Designing a helical minibinder for a Neoehrlichia protein

The target was a Neoehrlichia protein of the polyketide cyclase / dehydrase and lipid transport family, or possibly one domain of it.

Target sequence: MPNEYKFWSEDIVDFCATDLFSIVLDVEKYPDFLPWCTAVYIKNRGDKFIVADLIASFKGIRGSYSSYIRFCAPTSTDDGWIKIESIEGIFDFLYSNWVFIPCNSKKSLVRFCINCSFKYKALHSMFNFTSPIIQKNLILAFKNRASYLFNRDLNA

Starting design: MSAEVEVKLERLEMLYRKLLKEIKKKYKKKRKRRKKGGMSDEDEEEVEEEEEEEVRLLKLFYYILKDIIKKQ

Backbone model:
């Protein structure tokens, strides 16, 4: 479909599946490490889902979207996953899927995909122009967060 | 700042300015069509709000992407 942004990745990372799952699911901490994200508000939370409002802001200009987030935690042997869809905001639609596949106690295989369409074509054009940089930056931000939280603890 | 980053920033700015011009043209056409169809005051306000929203969000995205590129 035109005006659709698509990205997927698969990577073996030096963090166990449970740790990575917890970082991605802890959306209230996103403002601590995603500079464009200034606030996240939990609207509703259950055993298997979260409804959250995410506020993007930069230079006094803001945008927002609401997410319905479903999840299942990994175990030492079982895969974990997080499925995200937008409800309202700057997207016509957003679907994202994370899969956390345990390799061992210190490593996991992480699959990530996102498929979205913005409310306005101009936004889509701008993101498509920068899509390789956006893709790299997004995954790197979560890997750097994991390094900050868990490698510092391991080295202490 | 590397020369590669500066080129990317210049190209992003050129794209941003191009898209702003396209937005103005889009809403000029939209207003023209609505006038032919008998535009109400509420329809005029709706079009103006839509254009303002698109411009605002484009500017937001431009600044966020600019910052991401600068920090490469």
């Amino acid at each position: 479909m035109p005006n659709e942004y698509k990205f997927w990745s698969e990577d073996i990372v030096d963090f166990c599946a449970t740790d990575l799952f917890s970082i991605v699911l802890d959306v209230e901490k996103y403002p601590d490490f995603l500079p464009w994200c200034t606030a996240v508000y939990i609207k509703n939370r259950g055993d298997k889902f979260i409804v959250a409002d995410l506020i993007a802001s930069f230079k006094g200009i803001r945008g927002s979207y609401s997410s319905y987030i479903r999840f299942c935690a990994p175990t030492s042997t079982d895969d974990g996953w997080i499925k995200i869809e937008s409800i309202e905001g700057i997207f016509d639609f957003l679907y994202s899927n994370w899969v956390f596949i345990p390799c061992n106690s210190k490593k996991s295989l992480v699959r990530f995909c996102i498929n979205c369409s913005f409310k306005y074509k101009a936004l889509h054009s701008m993101f498509n122009f920068t899509s390789p940089i956006i893709q790299k930056n997004l995954i790197l931000a979560f890997k750097n967060r994991a390094s900050y939280l868990f490698n510092r603890d391991l080295n202490a | 700042m590397s020369a590669e980053v500066e080129v990317k920033l210049e190209r992003l700015e050129m794209l941003y300015r191009k898209l702003l011009k396209e937005i103005k043209k889009k809403y000029k056409k939209k207003r023209k069509r609505r006038k032919k169809g008998g535009m109400s005051d509420e329809d005029e306000e709706e079009v103006e709000e839509e254009e303002e929203e698109e411009v605002r969000l484009l500017k937001l995205f431009y600044y966020i992407l600019k910052d991401i590129i600068k920090k490469q």

The starting design laid two helices against the target. The first ran along the target's helical stretch from Ala122 to Ile133. The second met that stretch too, and reached across to target Trp36, Ile90 and the strand region around Phe58 and Ile61. Most contacts were hydrophobic. Nobody measured binding: every structure and outcome here was computed by a prediction model.

1. Glu54 to Ala and Leu58 to Pro. Glu54 had rested on target Tyr120, and Leu58 on target Ala122, Leu123 and Met126. The variant was predicted to bind about equally well and was not kept. Ala54 grazed target Ile90 and Pro58 packed against it. Proline usually strains a helix, so shedding leucine's bulk may have offset that cost.

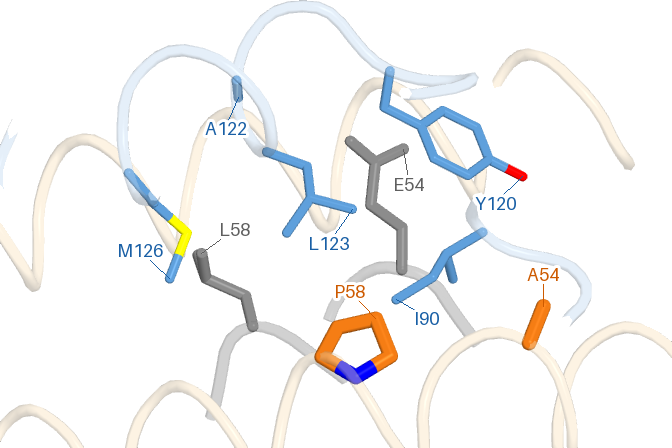
Leu58 to Pro and Glu54 to Ala near target Ile90, Tyr120 and Met126, with old side chains gray, new ones orange and target residues blue. Only one of the repeated predictions is pictured each time, with dashes for its possible hydrogen bonds; the text counts only contacts that most of the models share.

2. Arg11 to Ile and Ile68 to Met. Arg11 had touched target Phe129, and Ile68 target Asn137. According to the prediction, the binder held the target no better or worse, so the starting design stayed. Ile11 kept the same partner, while Met68 added target Ile134. Arginine's charge seemed dispensable beside the phenylalanine ring.

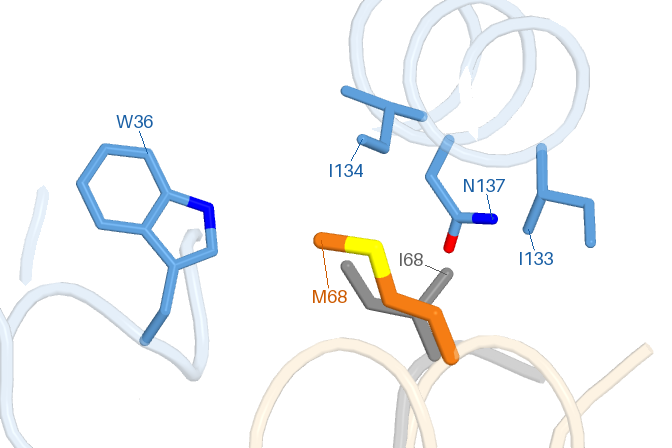
Ile68 to Met beside target Trp36, Ile133, Ile134 and Asn137.

3. Leu58 to Ala and Phe61 to Leu. Leu58 had lain against target Ala122, Leu123 and Met126, and Phe61 against target Ile90, Phe118, Leu123 and Phe127. The modelled interface became stronger, and this variant became the running best. Both smaller residues only brushed target Ile90, with Leu61 also near Leu123. On the first helix, binder Leu15 gained target Ser125, and binder Leu19 traded that serine for Tyr120. Less bulk may have let the helices settle differently, though neither replacement could be credited alone.

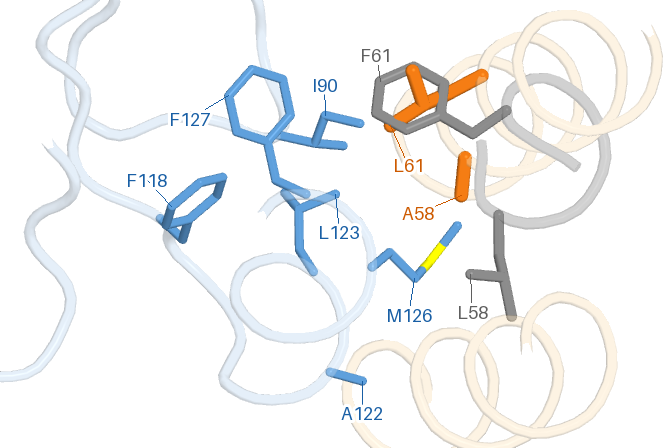
Phe61 to Leu and Leu58 to Ala among target Ile90, Phe118, Leu123, Met126 and Phe127.

4. Ala58 to Arg and Tyr63 to Phe. Ala58 had grazed target Ile90, while Tyr63 had covered target Phe58, Lys59 and Ile61. The pair severely impaired predicted binding and was dropped. The model could not place the binder reliably. A long, charged arginine in a hydrophobic spot seemed the likelier cause, although tyrosine's lost hydroxyl could have mattered.

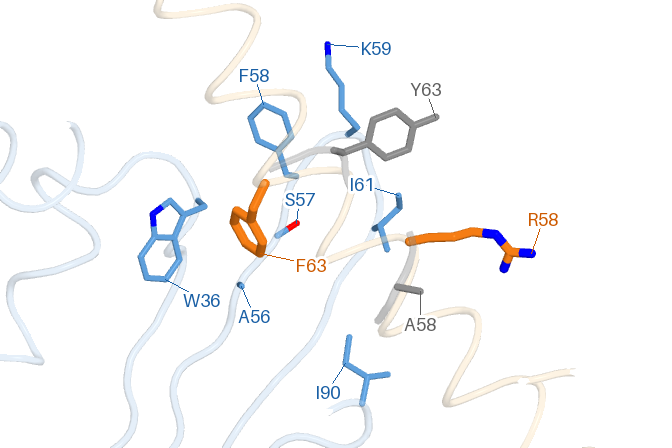
Tyr63 to Phe and Ala58 to Arg, laid onto the earlier design's pose, near target Phe58, Lys59, Ile61 and Ile90.

5. Leu15 to Phe and Ile23 to Thr. Leu15 had contacted target Ser125 and Met126, and Ile23 target Tyr120. Computed affinity slipped, and the running best stood. Phe15 added target Phe129, but binder Lys8 and Arg11 lost it. Thr23 left Tyr120 and only skimmed target Ala122. The new ring may have displaced the first helix while the polar threonine loosened its far end.

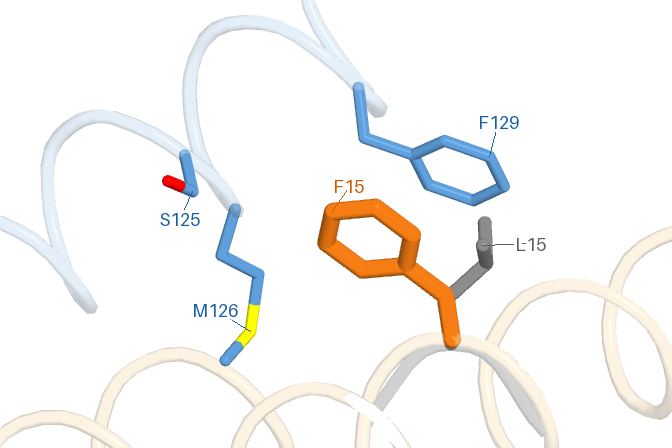
Leu15 to Phe beside target Ser125, Met126 and Phe129, with the old binder laid onto the new pose.

6. Leu12 to Tyr and Arg56 to Phe. Leu12 had touched target Met126. Arg56 had packed against target Ile61 and hydrogen-bonded to the backbone of target Arg62. The variant was predicted to bind far worse and was discarded. Tyr12 spread onto target Phe129 and Thr130, while Phe56 lost the hydrogen bond and most of its packing. Either ring may have been too bulky; the wider contact at position 12 did not rescue the design.

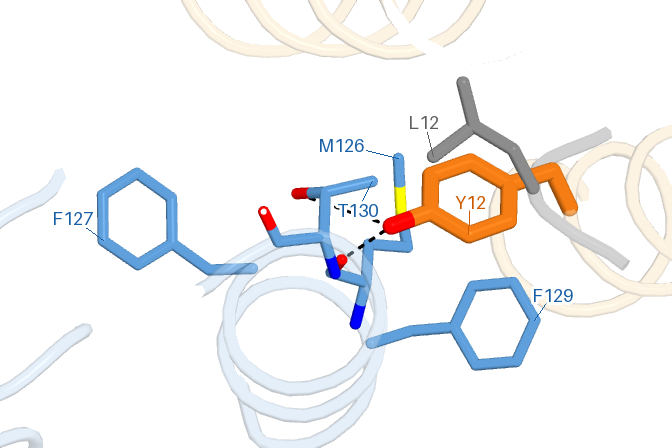
Leu12 to Tyr beside target Met126, Phe127, Phe129 and Thr130.

7. Tyr16 to Met and Lys26 to Ala. Tyr16 had only brushed target Met126. Lys26 had lain on target Tyr120 and hydrogen-bonded to it, despite the like charge of target Lys119 nearby. In the prediction, the binder held the target far less well, and both replacements were rejected. Met16 remained marginal, Ala26 had no lasting contact, and binder Leu19 also left Tyr120. A loosened hold on that ring was a plausible cause.

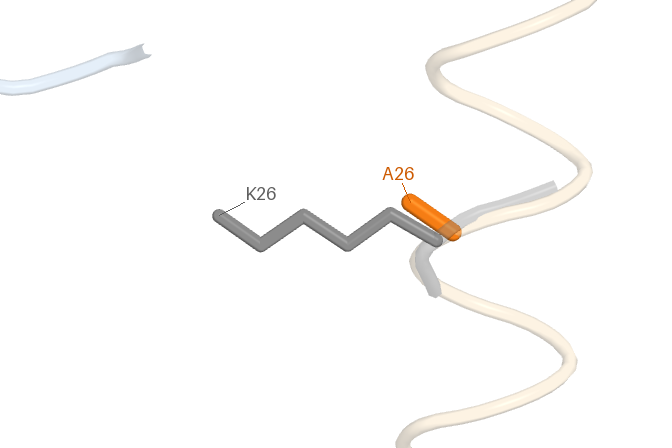
Lys26 to Ala, with the old binder laid onto the new pose and no target residue close enough to draw.

8. Leu57 to Asn and Leu60 to Trp. Leu57 had met target Glu88 and Ile90, while Leu60 had nestled against target Ala56, Ser57, Phe58 and Ile61. The modelled interface weakened, so the running best remained. Asn57 retained only Ile90. Trp60 reached target Trp36 and Tyr65 but lost Phe58, and binder Lys26 and Arg56 lost hydrogen bonds. Tryptophan may have overfilled the site, and asparagine is both polar and a poor helix former.

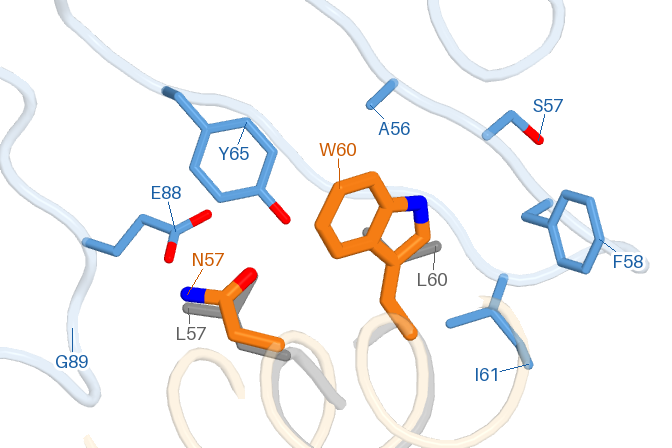
Leu60 to Trp and Leu57 to Asn near target Ala56, Phe58, Ile61, Tyr65 and Glu88.

9. Leu15 to Trp and Leu60 to Ala. Leu15 had sat on target Ser125 and Met126, and Leu60 on the target's Ala56 to Ile61 region. Predicted binding was badly impaired, and the variant was set aside. No trustworthy pose emerged. Tryptophan could have crowded one helix while alanine left a hydrophobic gap under the other.

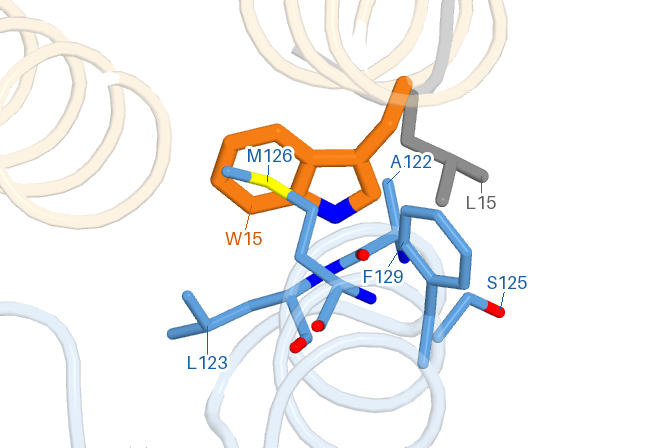
Leu15 to Trp, laid onto the earlier design's pose, near target Ser125, Met126 and Phe129.

10. Glu22 to Gln and Leu65 to Met. Glu22 had packed along target Tyr120, Lys121 and Ala122, hydrogen-bonding to the backbone of the latter two. Leu65 had touched target Met126, Thr130 and Ile134. Expected affinity fell, and the pair was not kept. Met65 added target Phe127, but Gln22 lost its hydrogen bonds and merely grazed target Ser125. A carboxylate suits the exposed backbone NH groups at the start of a helix, so neutral glutamine was the likelier liability.

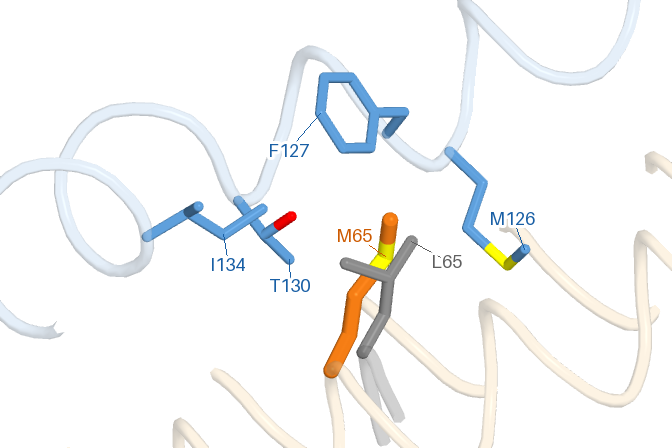
Leu65 to Met among target Met126, Phe127, Thr130 and Ile134.

11. Tyr16 to Met and Glu22 to Val. Tyr16 had skimmed target Met126, and Glu22 had bonded to the backbone of target Lys121 and Ala122. The variant was predicted to bind much worse and was abandoned. Met16 packed against Met126, but Val22 made no consistent contact, and binder Leu19 and Ile23 came off target Tyr120. Valine's side chain cannot hydrogen-bond, which again suggested that glutamate anchored this end.

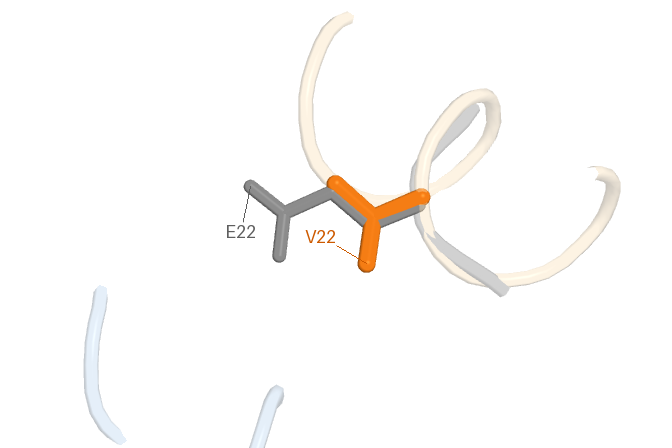
Glu22 to Val, with the old binder laid onto the new pose and no target residue within drawing range.

12. Tyr16 to His and Leu19 to Gly. Tyr16 had lightly touched target Met126, while Leu19 had bridged target Tyr120, Leu123 and Met126. The prediction showed a far poorer hold on the target, leaving the running best unchanged. His16 packed against Met126, but Gly19 only grazed target Ala122, and binder Glu22 lost its bond to target Lys121. Glycine probably removed a hydrophobic anchor and made the helix more flexible.

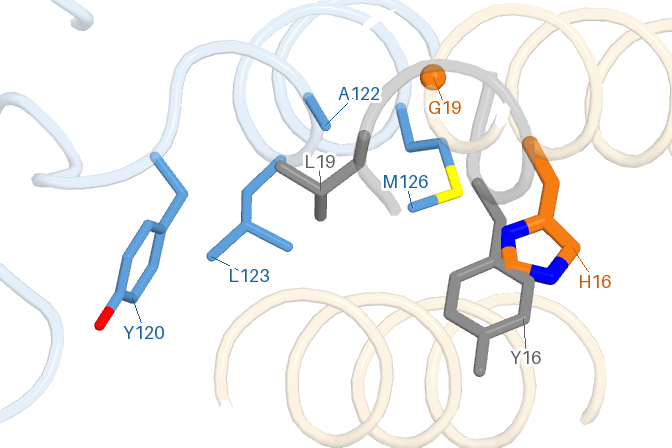
Leu19 to Gly and Tyr16 to His near target Tyr120, Ala122, Leu123 and Met126.

13. Arg11 to Met and Tyr62 to Trp. Arg11 had leaned on target Phe129, and Tyr62 had brushed target Met126. The modelled interface became neither stronger nor weaker, and the variant was not adopted. Both new residues reproduced the old contacts. As with isoleucine earlier, a nonpolar chain at position 11 seemed sufficient.

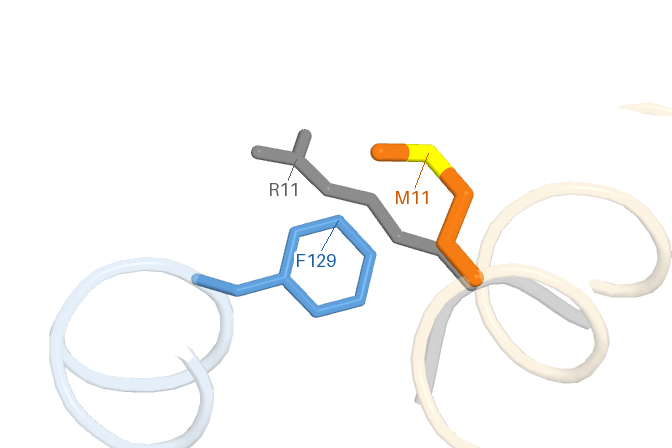
Arg11 to Met beside target Phe129.

14. Tyr27 to Ile and Leu65 to Arg. Tyr27 had been at the fringe of target Tyr120, while Leu65 had sat against target Met126, Thr130 and Ile134. The pair sharply impaired predicted binding and was rejected. The binder's position became uncertain. Burying a charge in that largely hydrophobic patch was the more plausible cause.

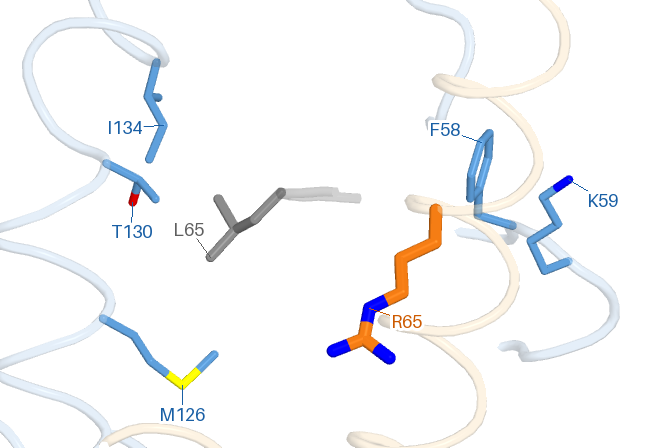
Leu65 to Arg, laid onto the earlier design's pose, near target Phe58, Met126, Thr130 and Ile134.

15. Glu22 to Tyr and Glu54 to Leu. Glu22 had held the backbone of target Lys121 and Ala122. Glu54 had touched target Ile90 and Tyr120, with a hydrogen bond to Tyr120 and a salt bridge to target Lys119. Computed affinity dropped steeply, and the running best stayed. Tyr22 kept only packing on Ala122, and Leu54 only packing on Tyr120. The lost polar bonds probably mattered, perhaps most at position 22, since a variant with Ala54 had been tolerated in the starting design.

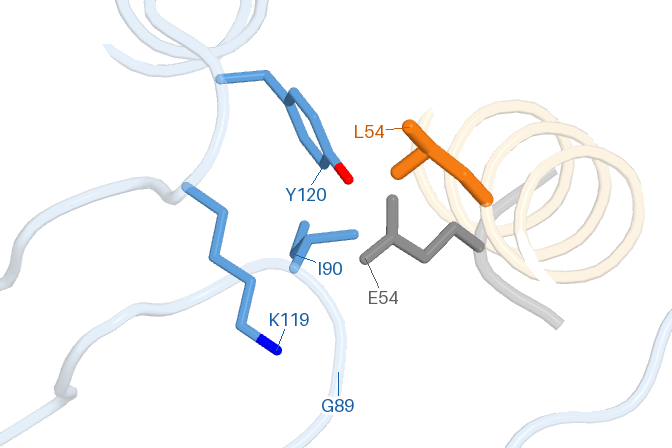
Glu54 to Leu near target Gly89, Ile90, Lys119 and Tyr120.

16. Lys26 to Tyr and Arg56 to Ala. Lys26 had packed against and hydrogen-bonded to target Tyr120. Arg56 had touched target Ile61 and bonded to the backbone of target Arg62. The variant was predicted to bind about as well and was not carried forward. Tyr26 packed against target Lys119 and Tyr120, while Ala56 made only glancing contact. Neither hydrogen bond appeared essential, though relief of the lysine repulsion may have masked a cost.

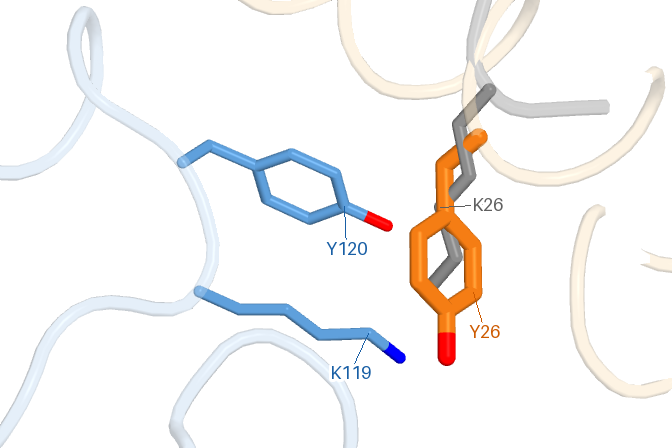
Lys26 to Tyr beside target Lys119 and Tyr120.

17. Leu15 to Tyr and Leu19 to Ile. Leu15 had contacted target Ser125 and Met126, and Leu19 target Tyr120, Leu123 and Met126. According to the model, the binder held the target less well, so both leucines stayed. Tyr15 added target Phe129, Ile19 exchanged Tyr120 for target Ala122, and binder Glu22 lost its bond to target Lys121. The ring or isoleucine's branched shape may have nudged the helix off that anchor.

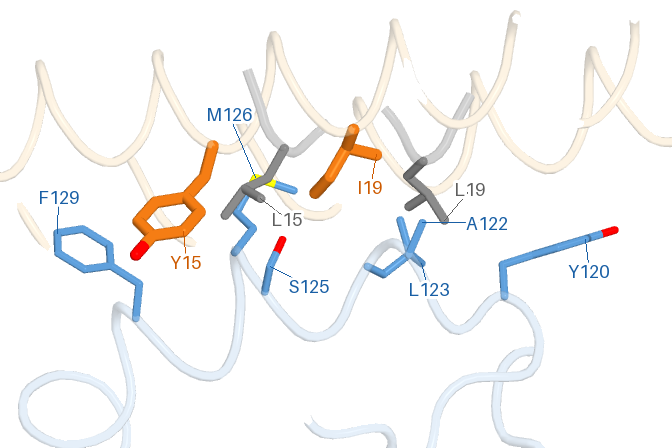
Leu19 to Ile and Leu15 to Tyr near target Tyr120, Leu123, Ser125, Met126 and Phe129.

18. Leu65 to Met and Ile68 to Leu. Leu65 had touched target Met126, Thr130 and Ile134, and Ile68 target Ile133 and Asn137. The modelled interface strengthened, making this the running best. Met65 added target Phe127, while Leu68 traded Ile133 for target Trp36 and Ile134. Both seemed to fill the hydrophobic surface more fully. Met65 had also appeared in the weaker Gln22 variant, so its own contribution remained unresolved.

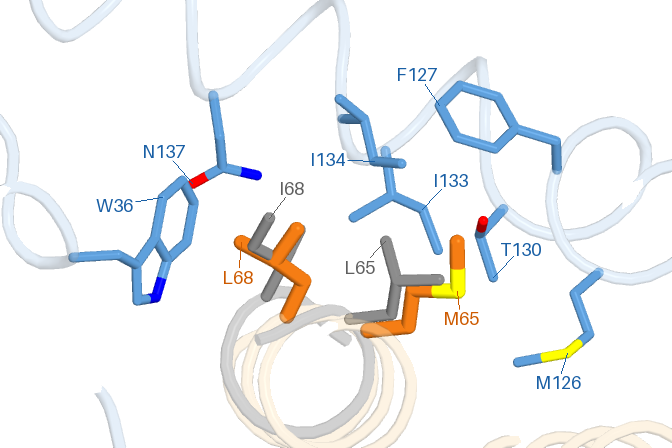
Leu65 to Met and Ile68 to Leu among target Trp36, Phe127, Ile134 and Asn137.

That variant was the best overall, carrying Leu58 to Ala, Phe61 to Leu, Leu65 to Met and Ile68 to Leu. It was predicted to bind far better than the starting design, with a confidently modelled interface.

Final design: MSAEVEVKLERLEMLYRKLLKEIKKKYKKKRKRRKKGGMSDEDEEEVEEEEEEEVRLAKLLYYIMKDLIKKQ

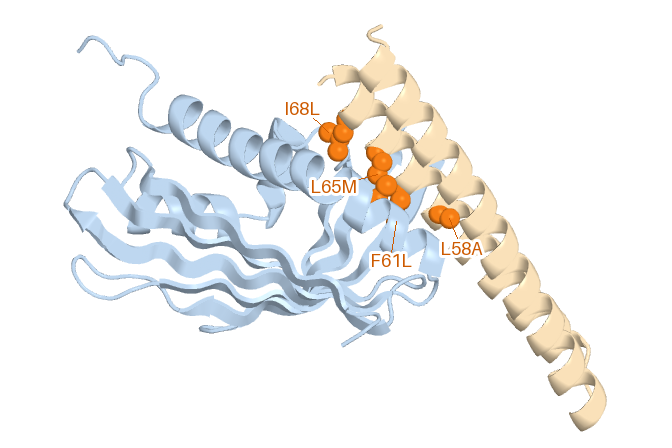
The whole final complex, with the target pale blue, the binder pale orange and side chains that differ from the start as orange spheres.

For this target, the predictions favored well-fitted aliphatic side chains supported by a polar anchor, although paired replacements left individual effects uncertain. On the binder's first helix, that meant leucines at 12, 15 and 19 along target Met126, Glu22 against the backbone of target Lys121 and Ala122, and a long or aromatic residue at 26 covering target Tyr120. Position 11 was permissive. Tyr16 made little contact, but every variant replacing it fared far worse, so it was safer kept.

On the second helix, the predictions favored Leu57 against target Ile90, Leu60 and Tyr63 against target Phe58 and Ile61, and the reduced bulk of Ala58 with Leu61. Met65 with Leu68 suited the patch formed by target Trp36, Phe127 and Ile134. The predictions argued against losing the carboxylate at 22, aromatic rings at 12 or 15, glycine at 19, a much larger or smaller residue at 60, and arginine at 58 or 65.